The target is an ArsR family transcriptional regulator from Alphaproteobacteria.

Target sequence: MNVREMIPASGKAADLLRSLSHPQRLLVLCALGKDERSVAELRELLGIDQVPMSQQLMRLRADGLVESRRDGTTAYYRITRPEVLTVVEALHSAFCR

Starting minibinder sequence: SYPGLENLSVEAKKQLLLVAAEKGNDELFRAVAKSMDREELEDFARELREMGEDDIASKVEKVLEES

In silico complex, binder last:
């Protein structure tokens, strides 16, 4: 690994890790994975009430980790950045075995 | 009254609005919303609608109508 290549990217990488350092936000990202899920689906999977879920999703959007779209009365969320998905999958692989 | 409210970031104010709405604390909700400028509230209402939080978005829009 060439450390000099990390110098210009280190800030962005650290910001990503800082955003992932919250257990509930990490769980939301794991539940999304490569999929697109509604708020109702995420709440069912994680056992989280509506407002706490909206708080996590709003923070994830603000940090640029997820995007949303609305289809009628339903909001759907997904991870759109490949580097976010890569890190989430690595963490899942490391801790969920 | 809520001293120190103006020192909070917009994101922190948005989080307080969600909690105030959940707890039914209309006094806190209005105080936080009135500490935000019009553009911030309009953007937040739009974000809430995109998130599917239509009831809370309506509360924000009502504050906008009253200001």
């Amino acid at each position: 690994m060439n450390v000099r290549e990390m110098i210009p990217a280190s800030g962005k990488a650290a910001d990503l890790l800082r955003s992932l350092s919250h257990p509930q936000r990490l769980l939301v990202l794991c539940a999304l994975g490569k999929d697109e899920r509604s708020v109702a689906e995420l709440r069912e999977l994680l056992g989280i009430d509506q407002v706490p879920m909206s708080q996590q999703l709003m923070r994830l959007r603000a940090d640029g980790l997820v995007e949303s779209r609305r289809d009628g009365t339903t909001a759907y969320y997904r991870i759109t950045r490949p580097e976010v998905l890569t890190v989430v999958e690595a963490l899942h692989s490391a801790f969920c075995r | 009254s809520y001293p120190g409210l103006e020192n909070l970031s917009v994101e922190a104010k948005k989080q307080l609005l969600l909690v105030a709405a959940e707890k039914g604390n209309d006094e806190l909700f209005r105080a936080v919303a009135k500490s935000m400028d019009r553009e911030e509230l309009e953007d937040f209402a739009r974000e809430l609608r995109e998130m599917g939080e239509d009831d809370i978005a309506s509360k924000v829009e009502k504050v906008l109508e009253e200001s």

Every complex described here is a computed model, and every binding outcome is a prediction rather than a measurement.

The first candidate makes two substitutions in the binder's helix 1, E11I and A12D, and is predicted to improve binding greatly. Glu11 only grazes the target's Met58, Arg59 and Ala62, whereas Ile11 rests against all three, a plausible gain from placing a nonpolar side chain on a largely nonpolar patch. Ala12 has no lasting contact, while Asp12 forms a salt bridge with the target's Arg59. Either change could account for the gain, and both carry forward in the running best.

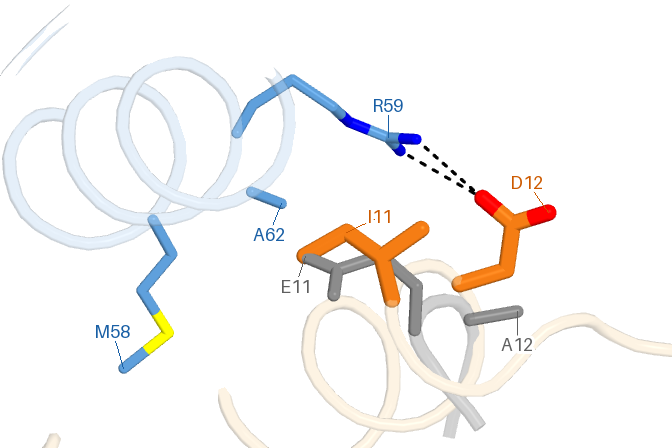
E11I and A12D beside the target's Met58, Arg59 and Ala62, with old side chains in gray, new ones in orange and target residues in blue. Only one of the repeated predictions is pictured each time, with dashes for its possible hydrogen bonds; the description keeps to bonds found in a majority of the models.

E22D in helix 1, together with E53V in the loop after helix 3, is favored by the calculation. The shorter Asp22 keeps its predecessor's contact with the target's Val51. Val53 gives up the hydrogen bonds that Glu53 makes to the target's Gln50 and Ser54 and simply leans on Gln50. Exposed hydrogen bonds compete with water and may be worth little here, though the contacts do not explain the gain. This candidate becomes the running best.

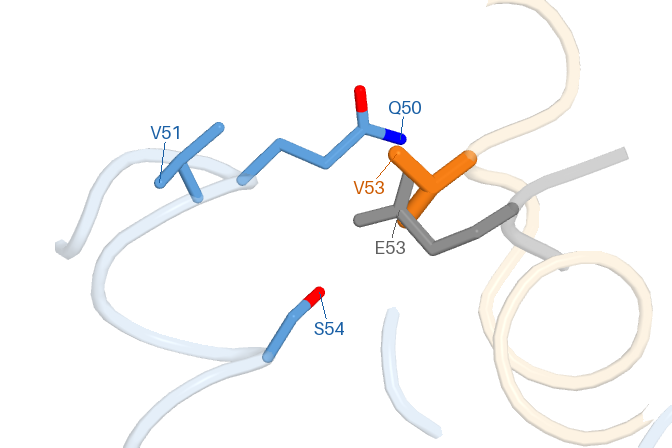
E53V with the target's Gln50, Val51 and Ser54.

With I11L and L18M, both in helix 1, predicted binding is reduced. Leu11 meets the same target residues as Ile11, and Met18 extends the reach of Leu18 from the target's Ser54 and Gln55 to Val51 and Met58. A broader footprint is evidently no guarantee of a better fit, and the cause of the decline is unclear. Neither substitution is kept.

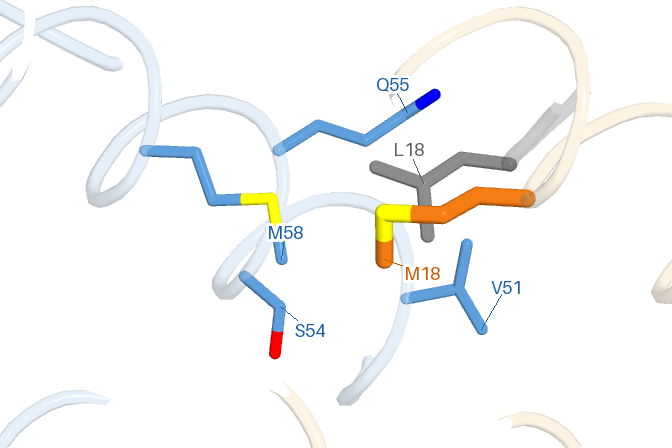
L18M with the target's Val51, Ser54, Gln55 and Met58.

Pairing Q15L with L18R is strongly disfavored, and the calculation finds no reliable binding arrangement. In the running best, the binder's Gln15 hydrogen-bonds to both the side chain and the backbone of the target's Gln55, with Leu18 lying alongside. A leucine side chain cannot make those bonds, and arginine brings a charge into a nonpolar position near a positively charged stretch of the target. Either could be responsible.

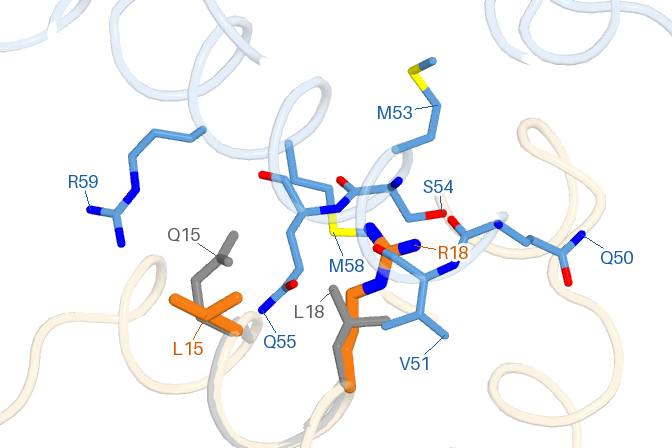
Q15L and L18R laid onto the earlier design's pose, near the target's Val51, Ser54, Gln55, Met58 and Arg59.

Combining L18M with M51L in helix 3 leaves predicted binding essentially unchanged. The binder's Met51 lies among the target's Val39, Ser54, Leu57, Met58 and Tyr77. Leu51 retains all but Val39 and adds a backbone hydrogen bond to the target's Gln50. Met18 gains the target's Met58, while the binder's Gln15 loses its bond to the Gln55 side chain. Gains and losses may cancel, and the running best stands.

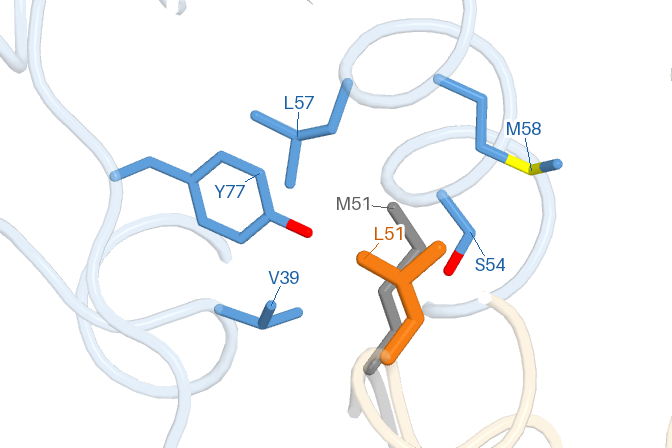
M51L among the target's Val39, Ser54, Leu57, Met58 and Tyr77.

The candidate carrying Q15H and E50D is predicted to impair binding severely. The binder's His15 keeps the hydrogen bond to the backbone of the target's Gln55 but loses the one to its side chain. In helix 3, Glu50 forms salt bridges with both Arg61 and Arg70 of the target, while the shorter Asp50 holds only Arg70 and touches Ala75. Both changes preserve polarity, so exact reach and geometry probably matter.

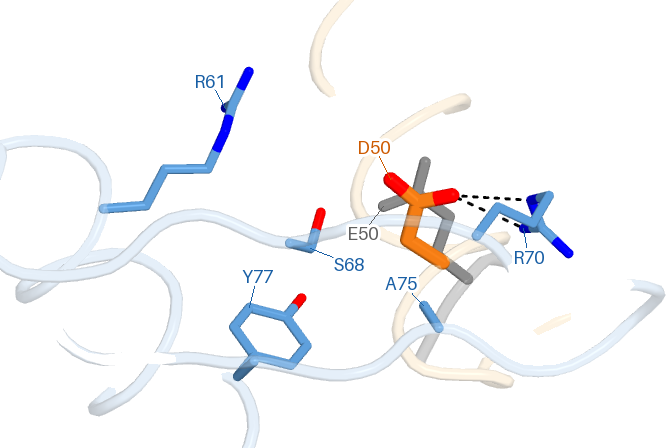
E50D with the target's Arg61, Ser68, Arg70, Ala75 and Tyr77.

Predicted binding falls sharply with Q15Y and D22M, which yield no dependable model of the complex. Tyrosine replaces the compact amide that engages the target's Gln55 with a bulky ring, and methionine lengthens the binder's side chain facing the target's Val51. Lost hydrogen bonding or crowding could be at fault, but the new contacts cannot be read.

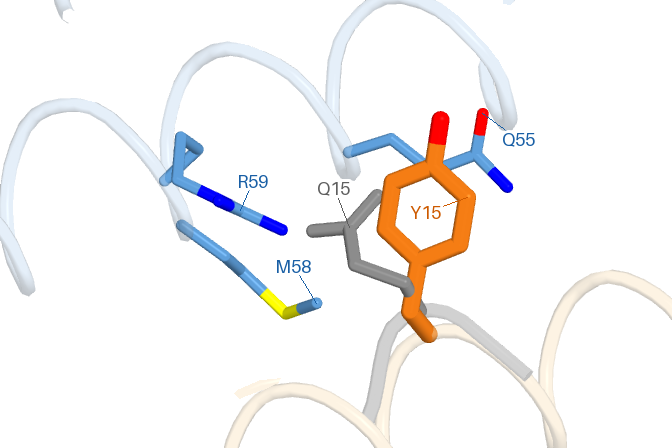
Q15Y beside the target's Gln55, Met58 and Arg59.

I11L with M51A is heavily disfavored by the calculation, again without a trustworthy placement of the binder. Leu11 has already proved able to reach the same target residues as Ile11. Alanine at binder position 51, however, is too short to fill the space methionine occupies by the target's Leu57, Met58 and Tyr77. That cavity is the likelier cause, although it is not tested alone.

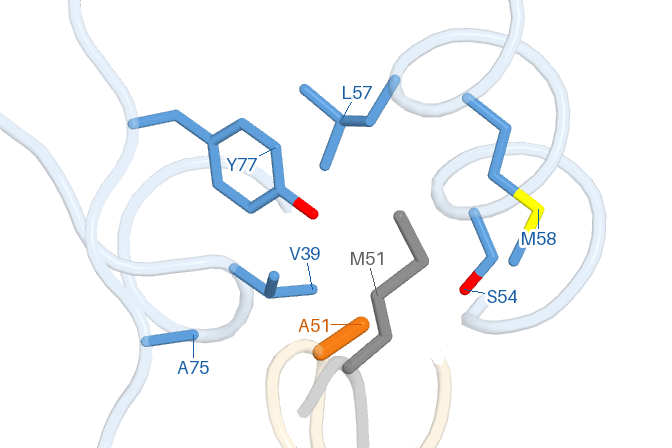
M51A among the target's Val39, Ser54, Leu57, Met58, Ala75 and Tyr77.

L18G, joined by I56M in helix 4, is predicted to impair binding greatly, and the binding mode becomes uncertain. Glycine removes the side chain that covers the target's Ser54 and Gln55 and may also loosen helix 1. The binder's Ile56 only brushes the target's Val51, so any effect of replacing it may come through the binder's own fold.

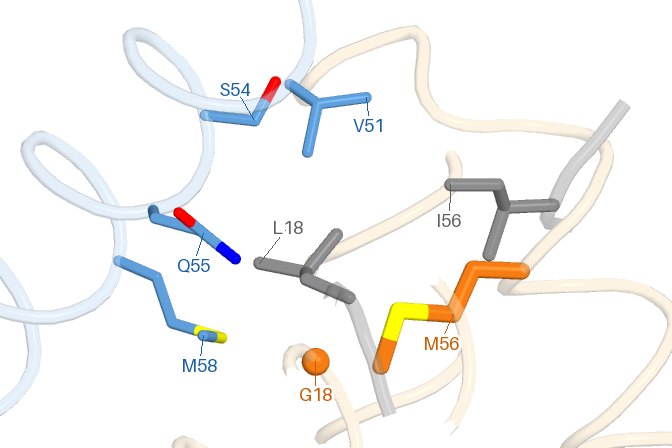
L18G and I56M near the target's Val51, Ser54, Gln55 and Met58.

For D12E and L18F, predicted binding is much reduced. The binder's Glu12 has the same charge as Asp12 yet fails to hold the salt bridge to the target's Arg59. Phe18 touches the target's Val51, Gln55 and Met58 but leaves Ser54, and the binder's Glu50 loses its bridge to Arg61. The ring may shift how the binder sits, with effects beyond its own helix.

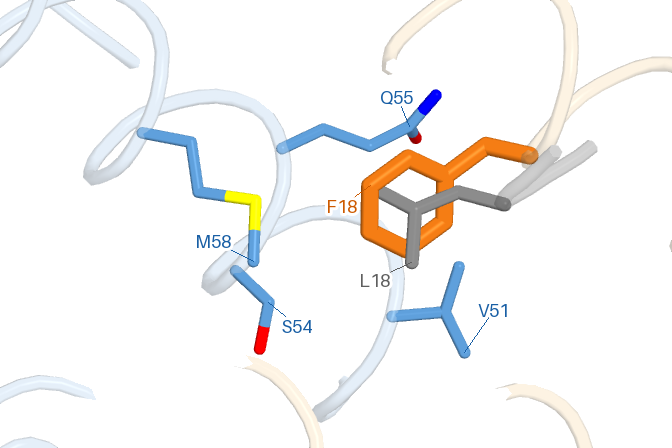
L18F with the target's Val51, Ser54, Gln55 and Met58.

Two helix 3 substitutions, E47D and E50R, are strongly disfavored. Asp47 keeps the salt bridge to the target's Arg61 but loses the packing that Glu47 provides against Met58 and Arg61. Arg50 forfeits the salt bridges to the target's Arg61 and Arg70 and puts a positive charge close to Arg61. Repulsion and reduced packing are both credible contributors.

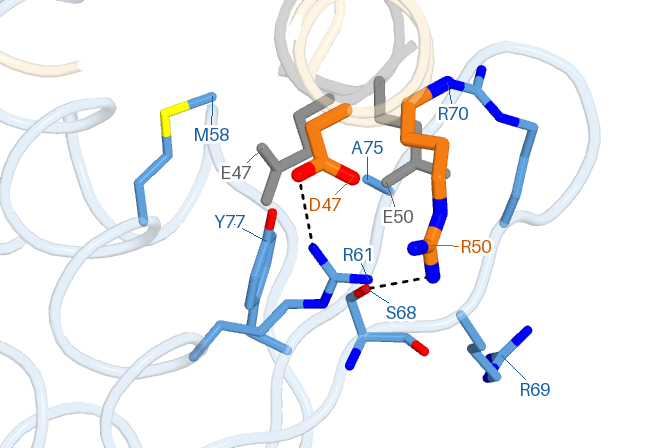
E50R and E47D near the target's Met58, Arg61, Ser68, Arg70 and Tyr77.

Q15Y returns alongside V53A, and the pair is predicted to impair binding by a wide margin. The binder's Tyr15 bonds to the backbone of the target's Gln55 and touches Met58 but, like histidine, misses the Gln55 side chain. Ala53 still meets the target's Gln50. Elsewhere, the binder's Ile11 slips off Ala62 and its Leu48 off Met58, which suggests that the ring disturbs the surrounding fit.

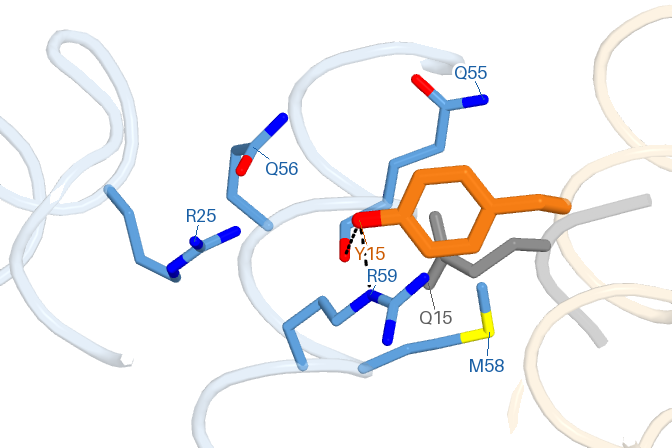
Q15Y with the target's Arg25, Gln55, Gln56, Met58 and Arg59.

The calculation disfavors D12R combined with L18A. The binder's Arg12 replaces a salt bridge with a like charge next to the target's Arg59. Ala18 gives up leucine's packing on the target's Ser54 and Gln55 and only skims Val51 and Gln55. Both changes look costly, though the decline is milder than for the candidate with glycine at position 18.

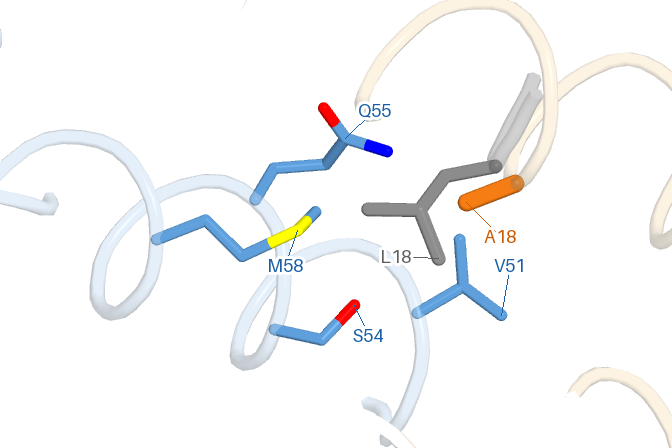
L18A with the target's Val51, Ser54, Gln55 and Met58.

Predicted binding is also reduced by V19L in helix 1 together with I56M. Leu19, like Val19, hardly reaches the target's Gln55, and Met56 loses the faint contact of Ile56 with the target's Val51. The binder's Gln15 meanwhile trades its bond to the Gln55 side chain for one made through its own backbone. These peripheral substitutions may act indirectly, by nudging their neighbors.

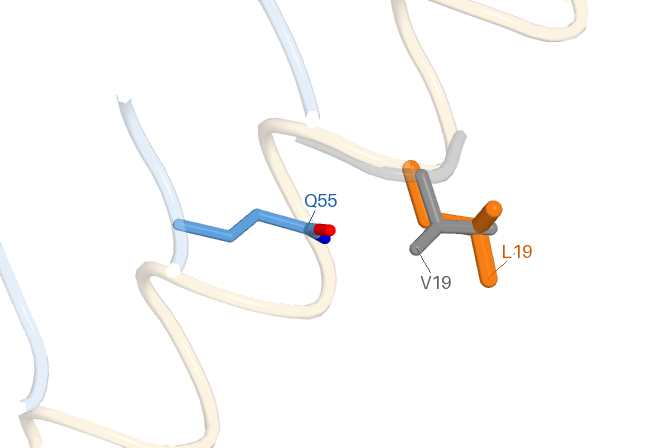
V19L beside the target's Gln55.

A candidate with L18F and L48P is predicted to impair binding severely and has no convincing bound arrangement. In the running best, the binder's Leu48 sits in helix 3 against the target's Met58. Proline removes that side chain and cannot donate the backbone hydrogen bond a helix needs. Helix distortion is a reasonable inference, though Phe18 also appears in an earlier disfavored candidate.

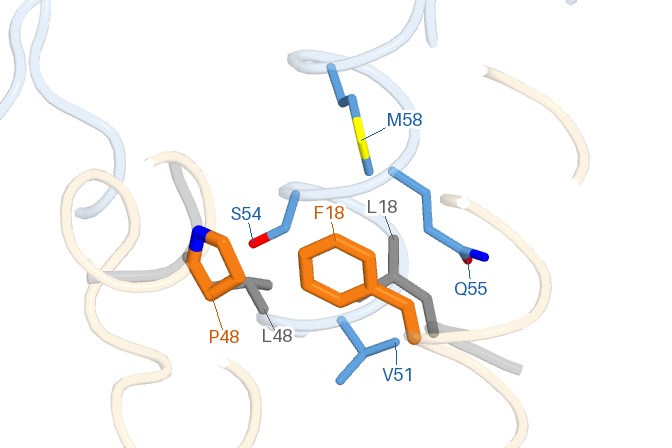
L18F and L48P near the target's Val51, Ser54, Gln55 and Met58.

D22Y with R46Q is markedly disfavored. Despite its size, the binder's Tyr22 makes less contact with the target's Val51 than Asp22 does. In helix 3, Gln46 stays as marginal to the target's Arg70 as Arg46 is. The binder's Leu18 loses Ser54 and its Glu50 loses the bridge to Arg61, so the whole interface may shift. The local changes alone do not explain so large a drop.

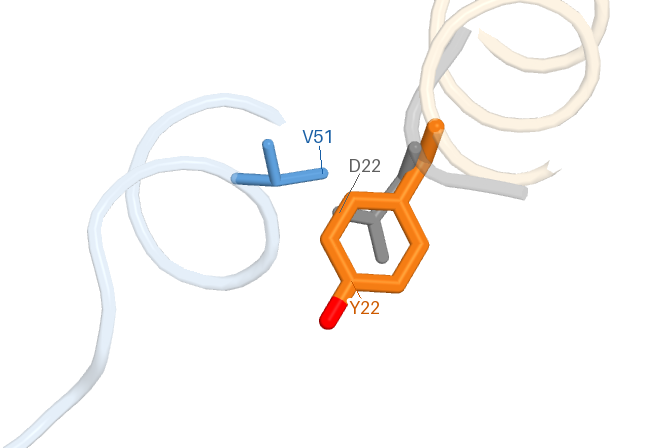
D22Y beside the target's Val51.

With Q15E and M51V, predicted binding is greatly reduced. The binder's Glu15 gains a salt bridge to the target's Arg59 but abandons the hydrogen bonds to Gln55, since a carboxylate lacks the donor group of an amide. The binder's new Val51 touches the target's Val39 and bonds to Gln50 through its backbone, but leaves Ser54, Leu57, Met58 and Tyr77 uncovered. The new interactions apparently cannot offset these losses.

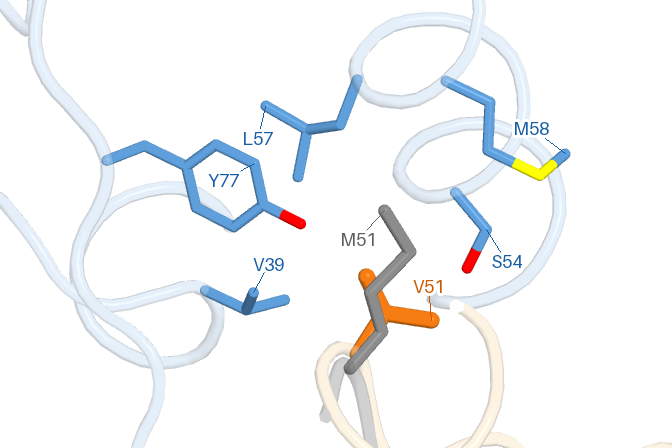
M51V among the target's Val39, Ser54, Leu57, Met58 and Tyr77.

L18P plus E50M is predicted to impair binding sharply. Pro18 scarcely meets the target's Val51 and Gln55 and may kink helix 1, where the binder's Gln15 loses its bond to the Gln55 side chain. The binder's Met50 lies against the target's Arg70 and Ala75 but has no charge to sustain the salt bridges of Glu50. Either loss could be substantial.

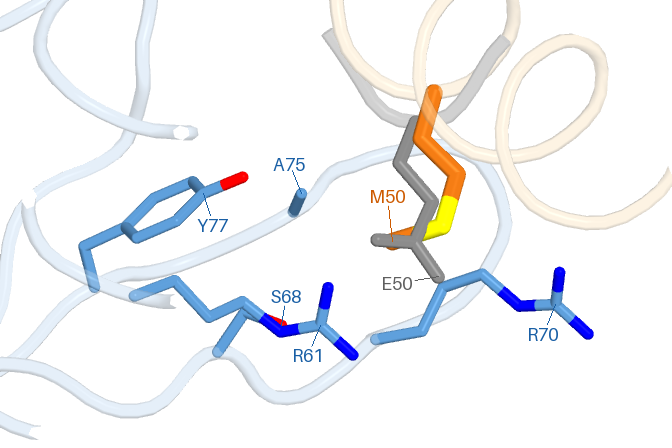
E50M with the target's Arg61, Ser68, Arg70, Ala75 and Tyr77.

D43E and M51L, both in helix 3, are predicted to improve binding. Neither Asp43 nor Glu43 holds a steady contact with the target. The binder's Leu51 gives up the target's Val39 but still covers Ser54, Leu57, Met58 and Tyr77, and the neighboring Glu50 gains hydrogen bonds to the target's Ser68 and Tyr77. Leucine may let this region settle more closely, and glutamate may stabilize the helix. M51L brings no net gain when paired with L18M, so the credit here remains with the pair, and both substitutions are kept.

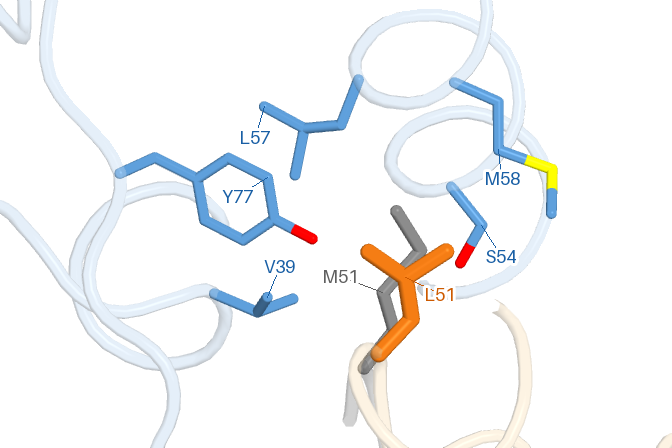
M51L with the target's Val39, Ser54, Leu57, Met58 and Tyr77.

That candidate is the best overall, carrying E11I, A12D, E22D, D43E, M51L and E53V. Its interface is modeled with confidence, and its predicted binding is far better than that of the starting design.

Final sequence: SYPGLENLSVIDKKQLLLVAADKGNDELFRAVAKSMDREELEEFARELRELGVDDIASKVEKVLEES

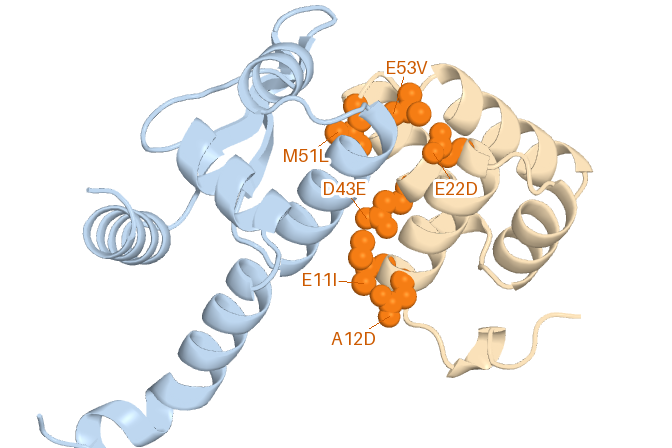
The whole final complex, with the target in pale blue, the binder in pale orange and the side chains that differ from the start as orange spheres.

The predictions favor a binder that surrounds the target's Met58 with nonpolar side chains, supplied here by Ile11, Phe44, Leu48 and Leu51. Binder position 51 appears to need the reach of leucine or methionine to cover the target's Leu57 and Tyr77 as well. Along helix 1, they favor Gln15 for its hydrogen bonds to the target's Gln55, and the medium-sized Leu18 over Ser54 and Gln55. At the edge, the binder's compact Asp22 and Val53 meet the target's Val51 and Gln50.

They also favor acids of suitable length opposite the target's arginines: Asp12 for Arg59, and Glu47 and Glu50 for Arg61, with Glu50 also bonding to the target's Ser68 and Tyr77. The calculation disfavors candidates with positive charges at binder positions 12, 18 or 50, any tested replacement of Gln15, small side chains at 18 or 51, aromatic rings at 18 or 22, or proline within the contacting helices. Because every substitution is tested with a partner, these preferences are inferences from recurring patterns.